Substitutions in a nanobody against a UPF0033 domain-containing protein

The target was a UPF0033 domain-containing protein from Gammaproteobacteria.

Target sequence: MAMLFVFENVYPIVRKFMTKVAQIVDACGLQCPMPLLKMKQALHNISVGEVVELLATDAGSQKDVAAFAKLSGHDLLVSSEEEGVYRYRLRRTH

Starting nanobody, numbered sequentially along the chain: EVQLLESGGGLVQPGGSLRLSCAASGFTSDLDINYWVRQAPGKGPEWVSTIIWFAGSAYYADSVKGRFTISRDNSKNTLYLQMNSLRAEDTAVYYCAKVDLGPGAEDPDYRGQGTLVTVSS

Predicted starting complex, target first:
Amino acid sequence: MAMLFVFENVYPIVRKFMTKVAQIVDACGLQCPMPLLKMKQALHNISVGEVVELLATDAGSQKDVAAFAKLSGHDLLVSSEEEGVYRYRLRRTH
Amino acid sequence: EVQLLESGGGLVQPGGSLRLSCAASGFTSDLDINYWVRQAPGKGPEWVSTIIWFAGSAYYADSVKGRFTISRDNSKNTLYLQMNSLRAEDTAVYYCAKVDLGPGAEDPDYRGQGTLVTVSS
Repeated sequence: MAMLFVFENVYPIVRKFMTKVAQIVDACGLQCPMPLLKMKQALHNISVGEVVELLATDAGSQKDVAAFAKLSGHDLLVSSEEEGVYRYRLRRTH
Repeated sequence: EVQLLESGGGLVQPGGSLRLSCAASGFTSDLDINYWVRQAPGKGPEWVSTIIWFAGSAYYADSVKGRFTISRDNSKNTLYLQMNSLRAEDTAVYYCAKVDLGPGAEDPDYRGQGTLVTVSS
């Protein structure tokens, strides 16, 4: 009973959130410029309107990803950090 | 076509300084990543430094941190490497290079012909 309630009331929200990300790029442990290169290639592998999630551990990636999104015109939807892992979500706009 | 031309190499004594230049011609974009690679005689290529101008970021190999400074003059389409406190182990042919992160599927990589730096007492 409690598991069904959680599944019906919480799981659809979590699943909707998860289905918005078309590809996850794990660039943890990689140094610049590798996170940017991997992310740019992943953006080409998804459709316009879809989202790539990039995970990185190089703190310099925060500045680099933000600048790339601004100049390229892709949307930076999420930029967060938890326990030394930086998470970015970019939506392909073109 | 994009062409890269290195200059400024030469013979210097240990502890000396040199400034390398890399002039770019042809199409360039604001989404360039510029870097220096060196190759010592009989060795494989070694990454030296990277600049991501559009992010205001510069990165260095541990072997050159604190001694080398990468910079870029966008008005001249020119990349620089200021090398201070040179050591014998810095002897190599230095190549400038770039990767274009434009909107296309490919990220073409370009490299110059190289300029020789010899550090010898």

All structures and changes in binding described here were computed from modelled interfaces, not measured.

The first mutant carried D107I in CDR3, and predicted binding improved. The starting nanobody had no reliable pose, whereas I107 now rested against target K40 and Q41. Isoleucine probably suited the carbon-rich stems of these polar residues better than a short, charged aspartate. This mutant became the running best.

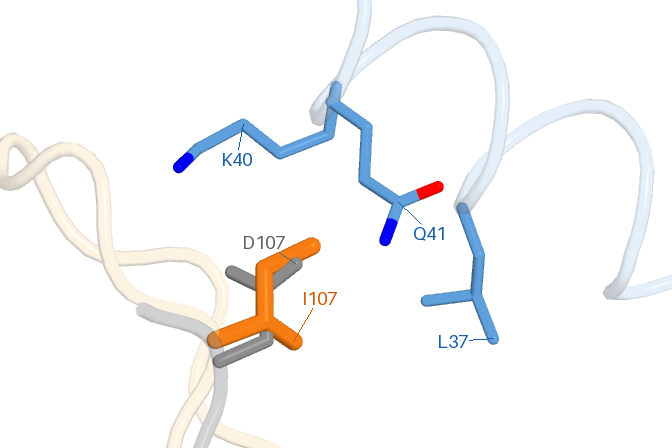
D107I beside target L37, K40 and Q41, with the old side chain gray, the new one orange and target residues blue. Throughout, dashed lines are the polar contacts of just the one model drawn; a bond that most other predictions lack is treated as absent in the text.

Combining I33V in CDR1 with I107L and D109L in CDR3 reduced predicted binding. Binder I33 had grazed target P33, L36 and L37, I107 had met K40 and Q41, and D109 had no stable contact. The mutant could not be placed reliably and was dropped. Leucine's different branching may have fitted poorly at 107, but any of the substitutions could have been responsible.

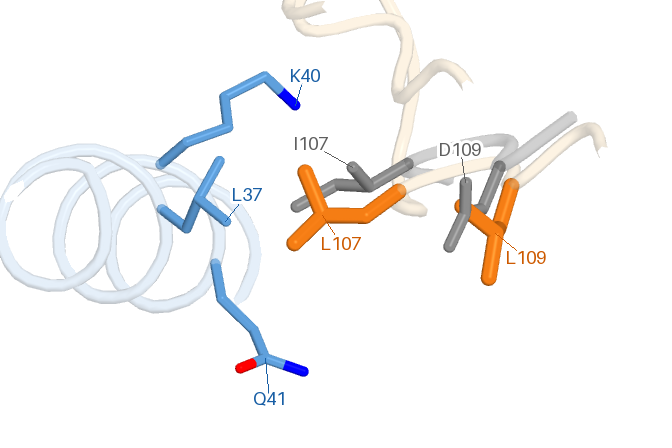
I107L and D109L, shown with target L37, K40 and Q41.

F54K in CDR2 was strongly disfavored by the calculation. The phenylalanine had lain against a hydrophobic helical patch formed by target A67, F68 and L71, and with lysine no convincing pose remained. The patch probably needed a nonpolar partner and offered little compensation for burying a charge.

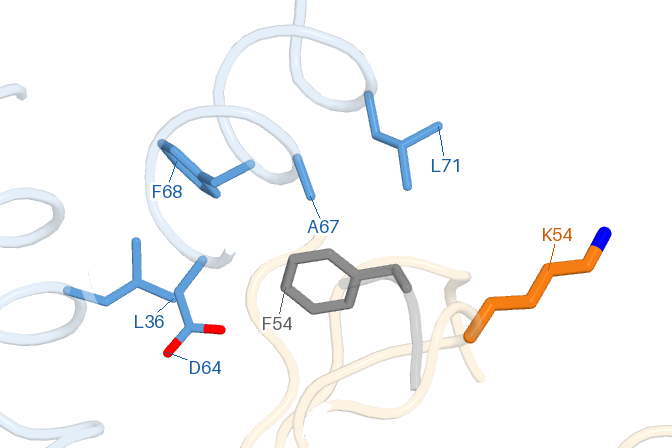
F54K laid onto the earlier pose, near target A67, F68 and L71.

With A55S, S57D and Y59F in CDR2, the modelled interface deteriorated sharply. Binder A55 had touched target K63 and D64, S57 and Y59 had hydrogen-bonded to D64, and Y59 had also packed against C32. The pose became uncertain. Phenylalanine lacks tyrosine's hydroxyl, and aspartate at 57 would face another negative charge, so poor pairing with D64 was a plausible cause.

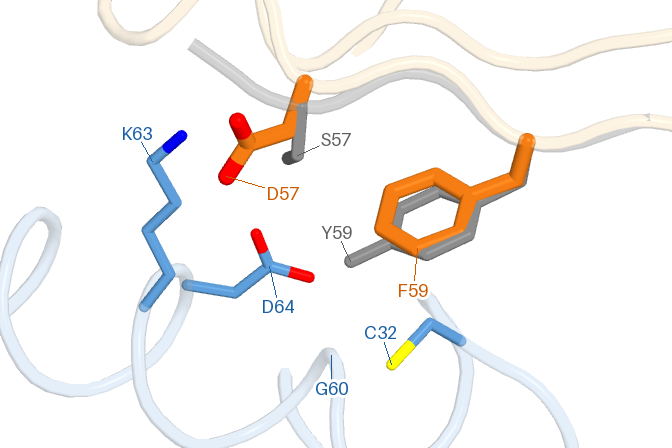
Y59F and S57D laid onto the earlier pose, with target C32, G60, K63 and D64.

The next mutant joined I52P in CDR2 to L101V and G104Q in CDR3, and its predicted affinity was far lower. Binder I52 had contacted target P33 and D64, L101 had nestled among L36, L37, K40 and F68, and the G104 backbone had hydrogen-bonded to K40 and H44. No dependable pose survived. Valine may have been too short, while adding proline or removing glycine could have distorted the loops.

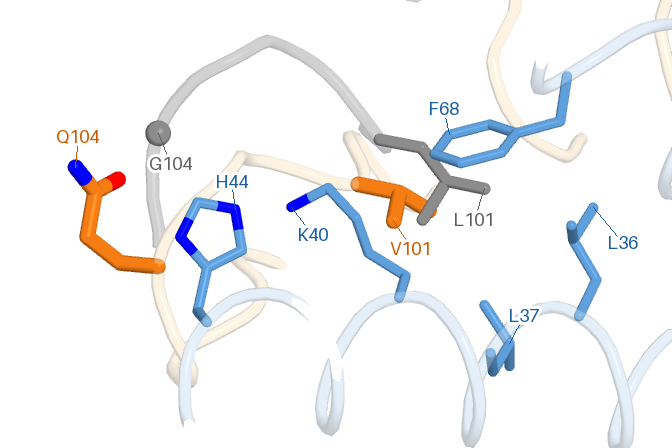
L101V and G104Q laid onto the earlier pose, with target L36, L37, K40, H44 and F68.

G102L, alone in CDR3, was predicted to be very harmful. The glycine backbone had hydrogen-bonded to target K40, and the mutant lacked a settled pose. Leucine has the same backbone bonding groups, so the likely problem was its bulk or its narrower range of backbone angles.

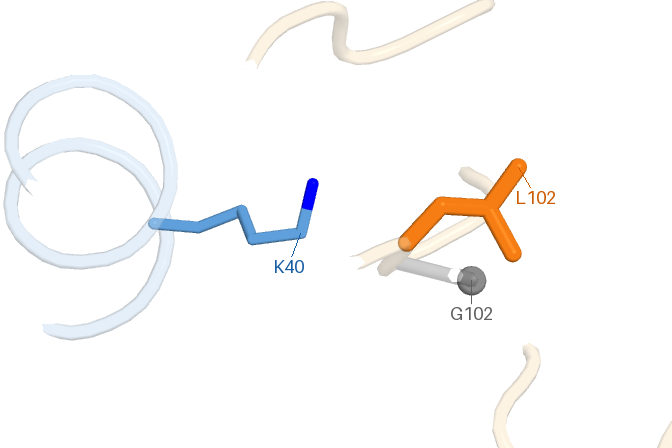
G102L laid onto the earlier pose, beside target K40.

The calculation favored E106G in CDR3. Glutamate had only brushed target K40, despite their opposite charges, whereas glycine hydrogen-bonded to it through the backbone. Binder P103 also gained a backbone hydrogen bond to target H44, while binder D30 and I107 picked up packing against L71 and L37, respectively. Glycine may have let the loop settle more closely along the helix. E106G joined D107I in the running best.

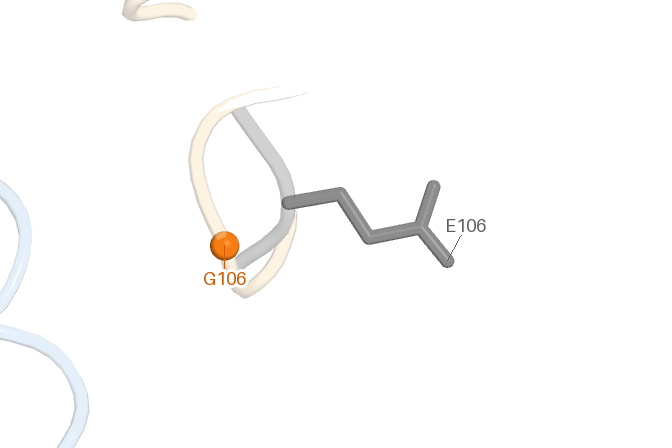
E106G, with no target residue close enough to be drawn.

Predicted binding fell steeply with Y59F in CDR2 plus G106Y and I107H in CDR3. Binder Y59 had hydrogen-bonded to target D64 and the G60 backbone, G106 had bonded to K40, and I107 had packed against L37, K40 and Q41. The mutant had no trustworthy pose. A lost hydroxyl, a more crowded loop and a more polar residue at 107 were all possible causes.

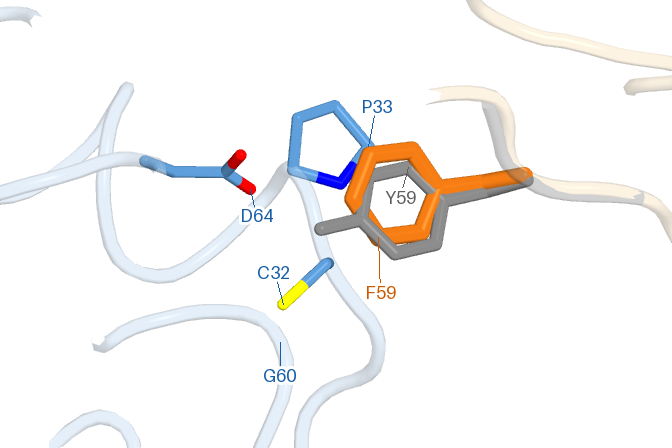
Y59F laid onto the earlier pose, with target C32, P33, G60 and D64.

W53A and A58T in CDR2 together improved the modelled interface. Neither position touched the target consistently before or after, and binder D30 lost its packing against target L71, so the contacts did not explain the gain. Both substitutions entered the running best.

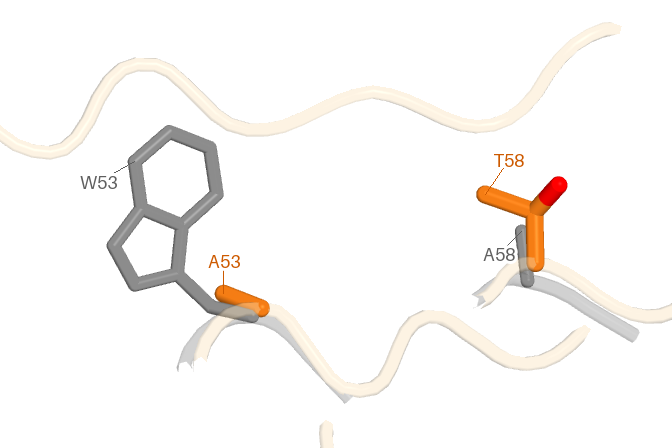
W53A and A58T, with no target residue near enough to be drawn.

Pairing A55R in CDR2 with G104W in CDR3 greatly reduced predicted binding. Binder A55 had sat against target D64, and the G104 backbone had bonded to K40 and H44. Although arginine can pair with aspartate, no reliable pose emerged. Either large side chain may have crowded a site where the binder approached closely.

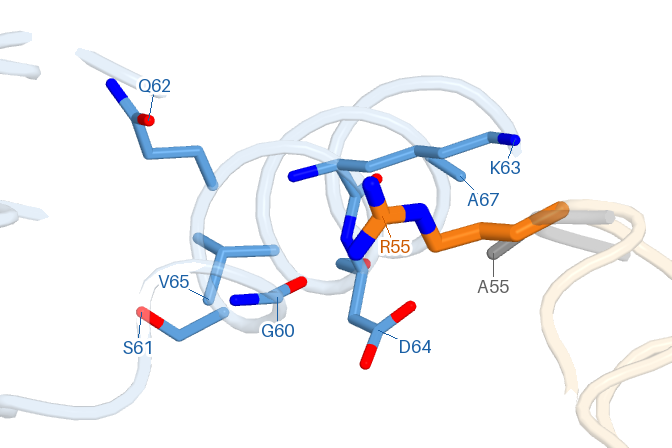
A55R laid onto the earlier pose, near target residues including K63, D64 and A67.

V99I in CDR3 left predicted binding essentially unchanged. Valine had scarcely reached target L37, and the longer isoleucine packed against it, but binder L101 lost its own contact with L37. One contact seemed to replace another, and the running best kept valine.

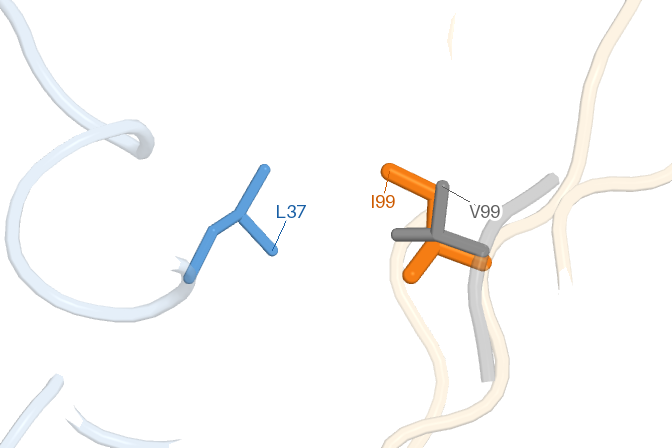
V99I beside target L37.

When V99I was combined with I33V in CDR1 and T50Y in CDR2, predicted affinity was higher. Binder T50 had packed against target P33, and tyrosine covered both P33 and M34. Binder I99 again reached L37, while position 33 went from packing against target P33 to skimming P33 and L37. Binder A55, Y59 and L101 lost packing against target D64, G60 and L37, respectively. An aromatic ring against proline and methionine was a plausible source of the gain, though T50Y was not tested alone. All three substitutions were carried forward.

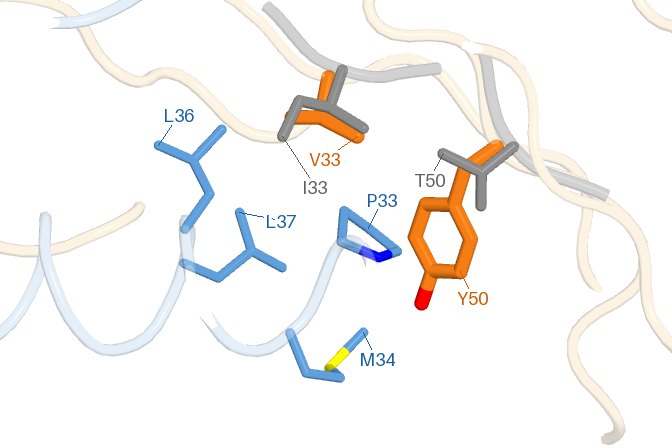
I33V and T50Y, with target P33, M34, L36 and L37.

I107Y in CDR3 was disfavored by the calculation. Isoleucine had packed against target K40 and Q41, whereas tyrosine met L37 and Q41. Across the interface, binder A55 regained packing against target D64 and Y59 lost it. The larger ring may have shifted the binder's seating, and isoleucine was retained.

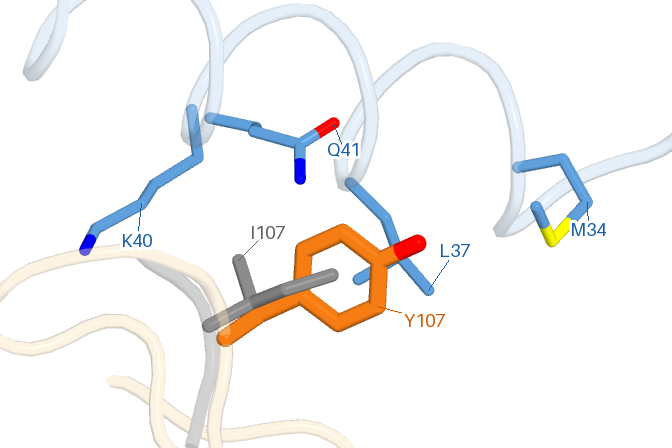
I107Y, with target M34, L37, K40 and Q41.

L31F in CDR1 with S57A in CDR2 was predicted to be severely harmful. Binder L31 had rested on target L71 and S72, and S57 had hydrogen-bonded to D64. The mutant could not be positioned with confidence. Alanine removed the serine hydroxyl and phenylalanine may have been too bulky, but their effects could not be separated.

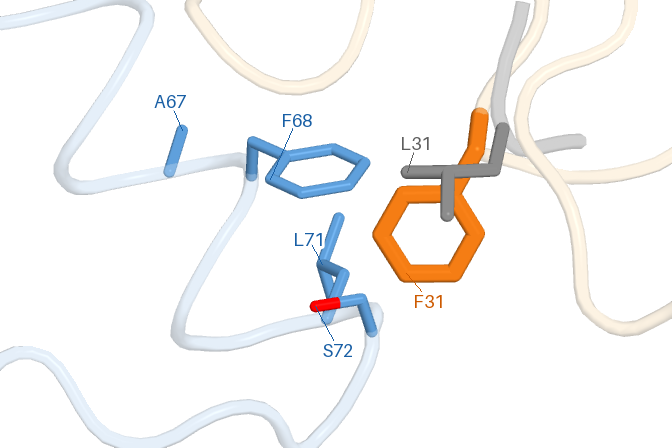
L31F laid onto the earlier pose, with target A67, F68, L71 and S72.

G102E in CDR3 gave much lower predicted affinity. Glycine had supplied a backbone hydrogen bond to target K40, and glutamate left the pose unresolved despite its complementary charge. Since leucine had fared similarly, this position probably depended on glycine's small size or conformational freedom.

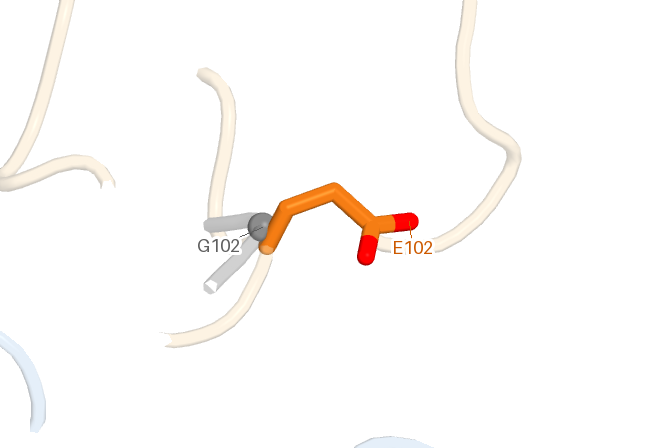
G102E, with no target residue within drawing distance.

The modelled interface deteriorated greatly with N34S in CDR1, Y50T in CDR2 and D109L in CDR3. Tyrosine had covered target P33 and M34, whereas threonine only grazed P33. Binder positions 34 and 109 had no persistent contact in either form. New packing of binder V33, I52 and A55 against target P33, L36 and D64, respectively, did not compensate. The result was consistent with a useful role for Y50, although the other substitutions could have acted indirectly through loop shape.

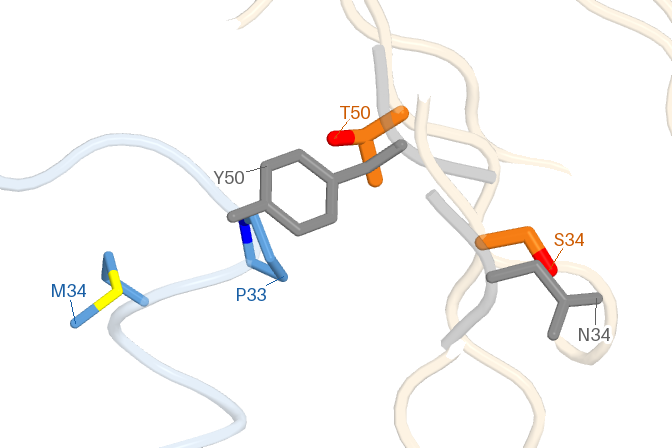
Y50T and N34S, with target P33 and M34.

The best design overall carried I33V, T50Y, W53A, A58T, V99I, E106G and D107I. Its predicted binding was far better than that of the starting nanobody, and its interface was modelled with confidence.

Final sequence: EVQLLESGGGLVQPGGSLRLSCAASGFTSDLDVNYWVRQAPGKGPEWVSYIIAFAGSTYYADSVKGRFTISRDNSKNTLYLQMNSLRAEDTAVYYCAKIDLGPGAGIPDYRGQGTLVTVSS

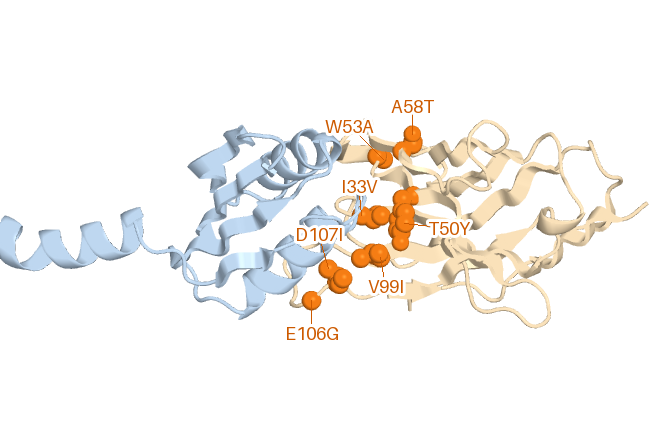
The whole final complex, with the target pale blue, the binder pale orange and side chains that differ from the start as orange spheres.

Against this target, the predictions favored nonpolar side chains of suitable size on the exposed hydrophobic surfaces. Binder F54 covered target A67, F68 and L71, with L31 nearby on L71 and S72. Binder L101 lay against target L36, K40 and F68, Y50 against P33 and M34, and I107 against K40 and Q41. Single substitutions supported phenylalanine at 54 and isoleucine at 107 most directly, while position 99 accepted valine or isoleucine.

For polar contacts, the calculation favored designs that kept the hydroxyls of binder S57 and Y59 facing target D64, although neither was changed alone. It also favored a glycine-rich CDR3, where the backbones of G102, P103, G104 and G106 supplied hydrogen bonds to target K40, H44 or both. The predictions argued against lysine at 54, aspartate or tyrosine at 107, and replacing G102. Less directly, they argued against bulk at 55 or 104 and removing the hydroxyls near D64. Acidic residues at 102, 106 and 107 were all disfavored, suggesting that target K40 was better met by backbone hydrogen bonds and nonpolar packing than by an opposite charge.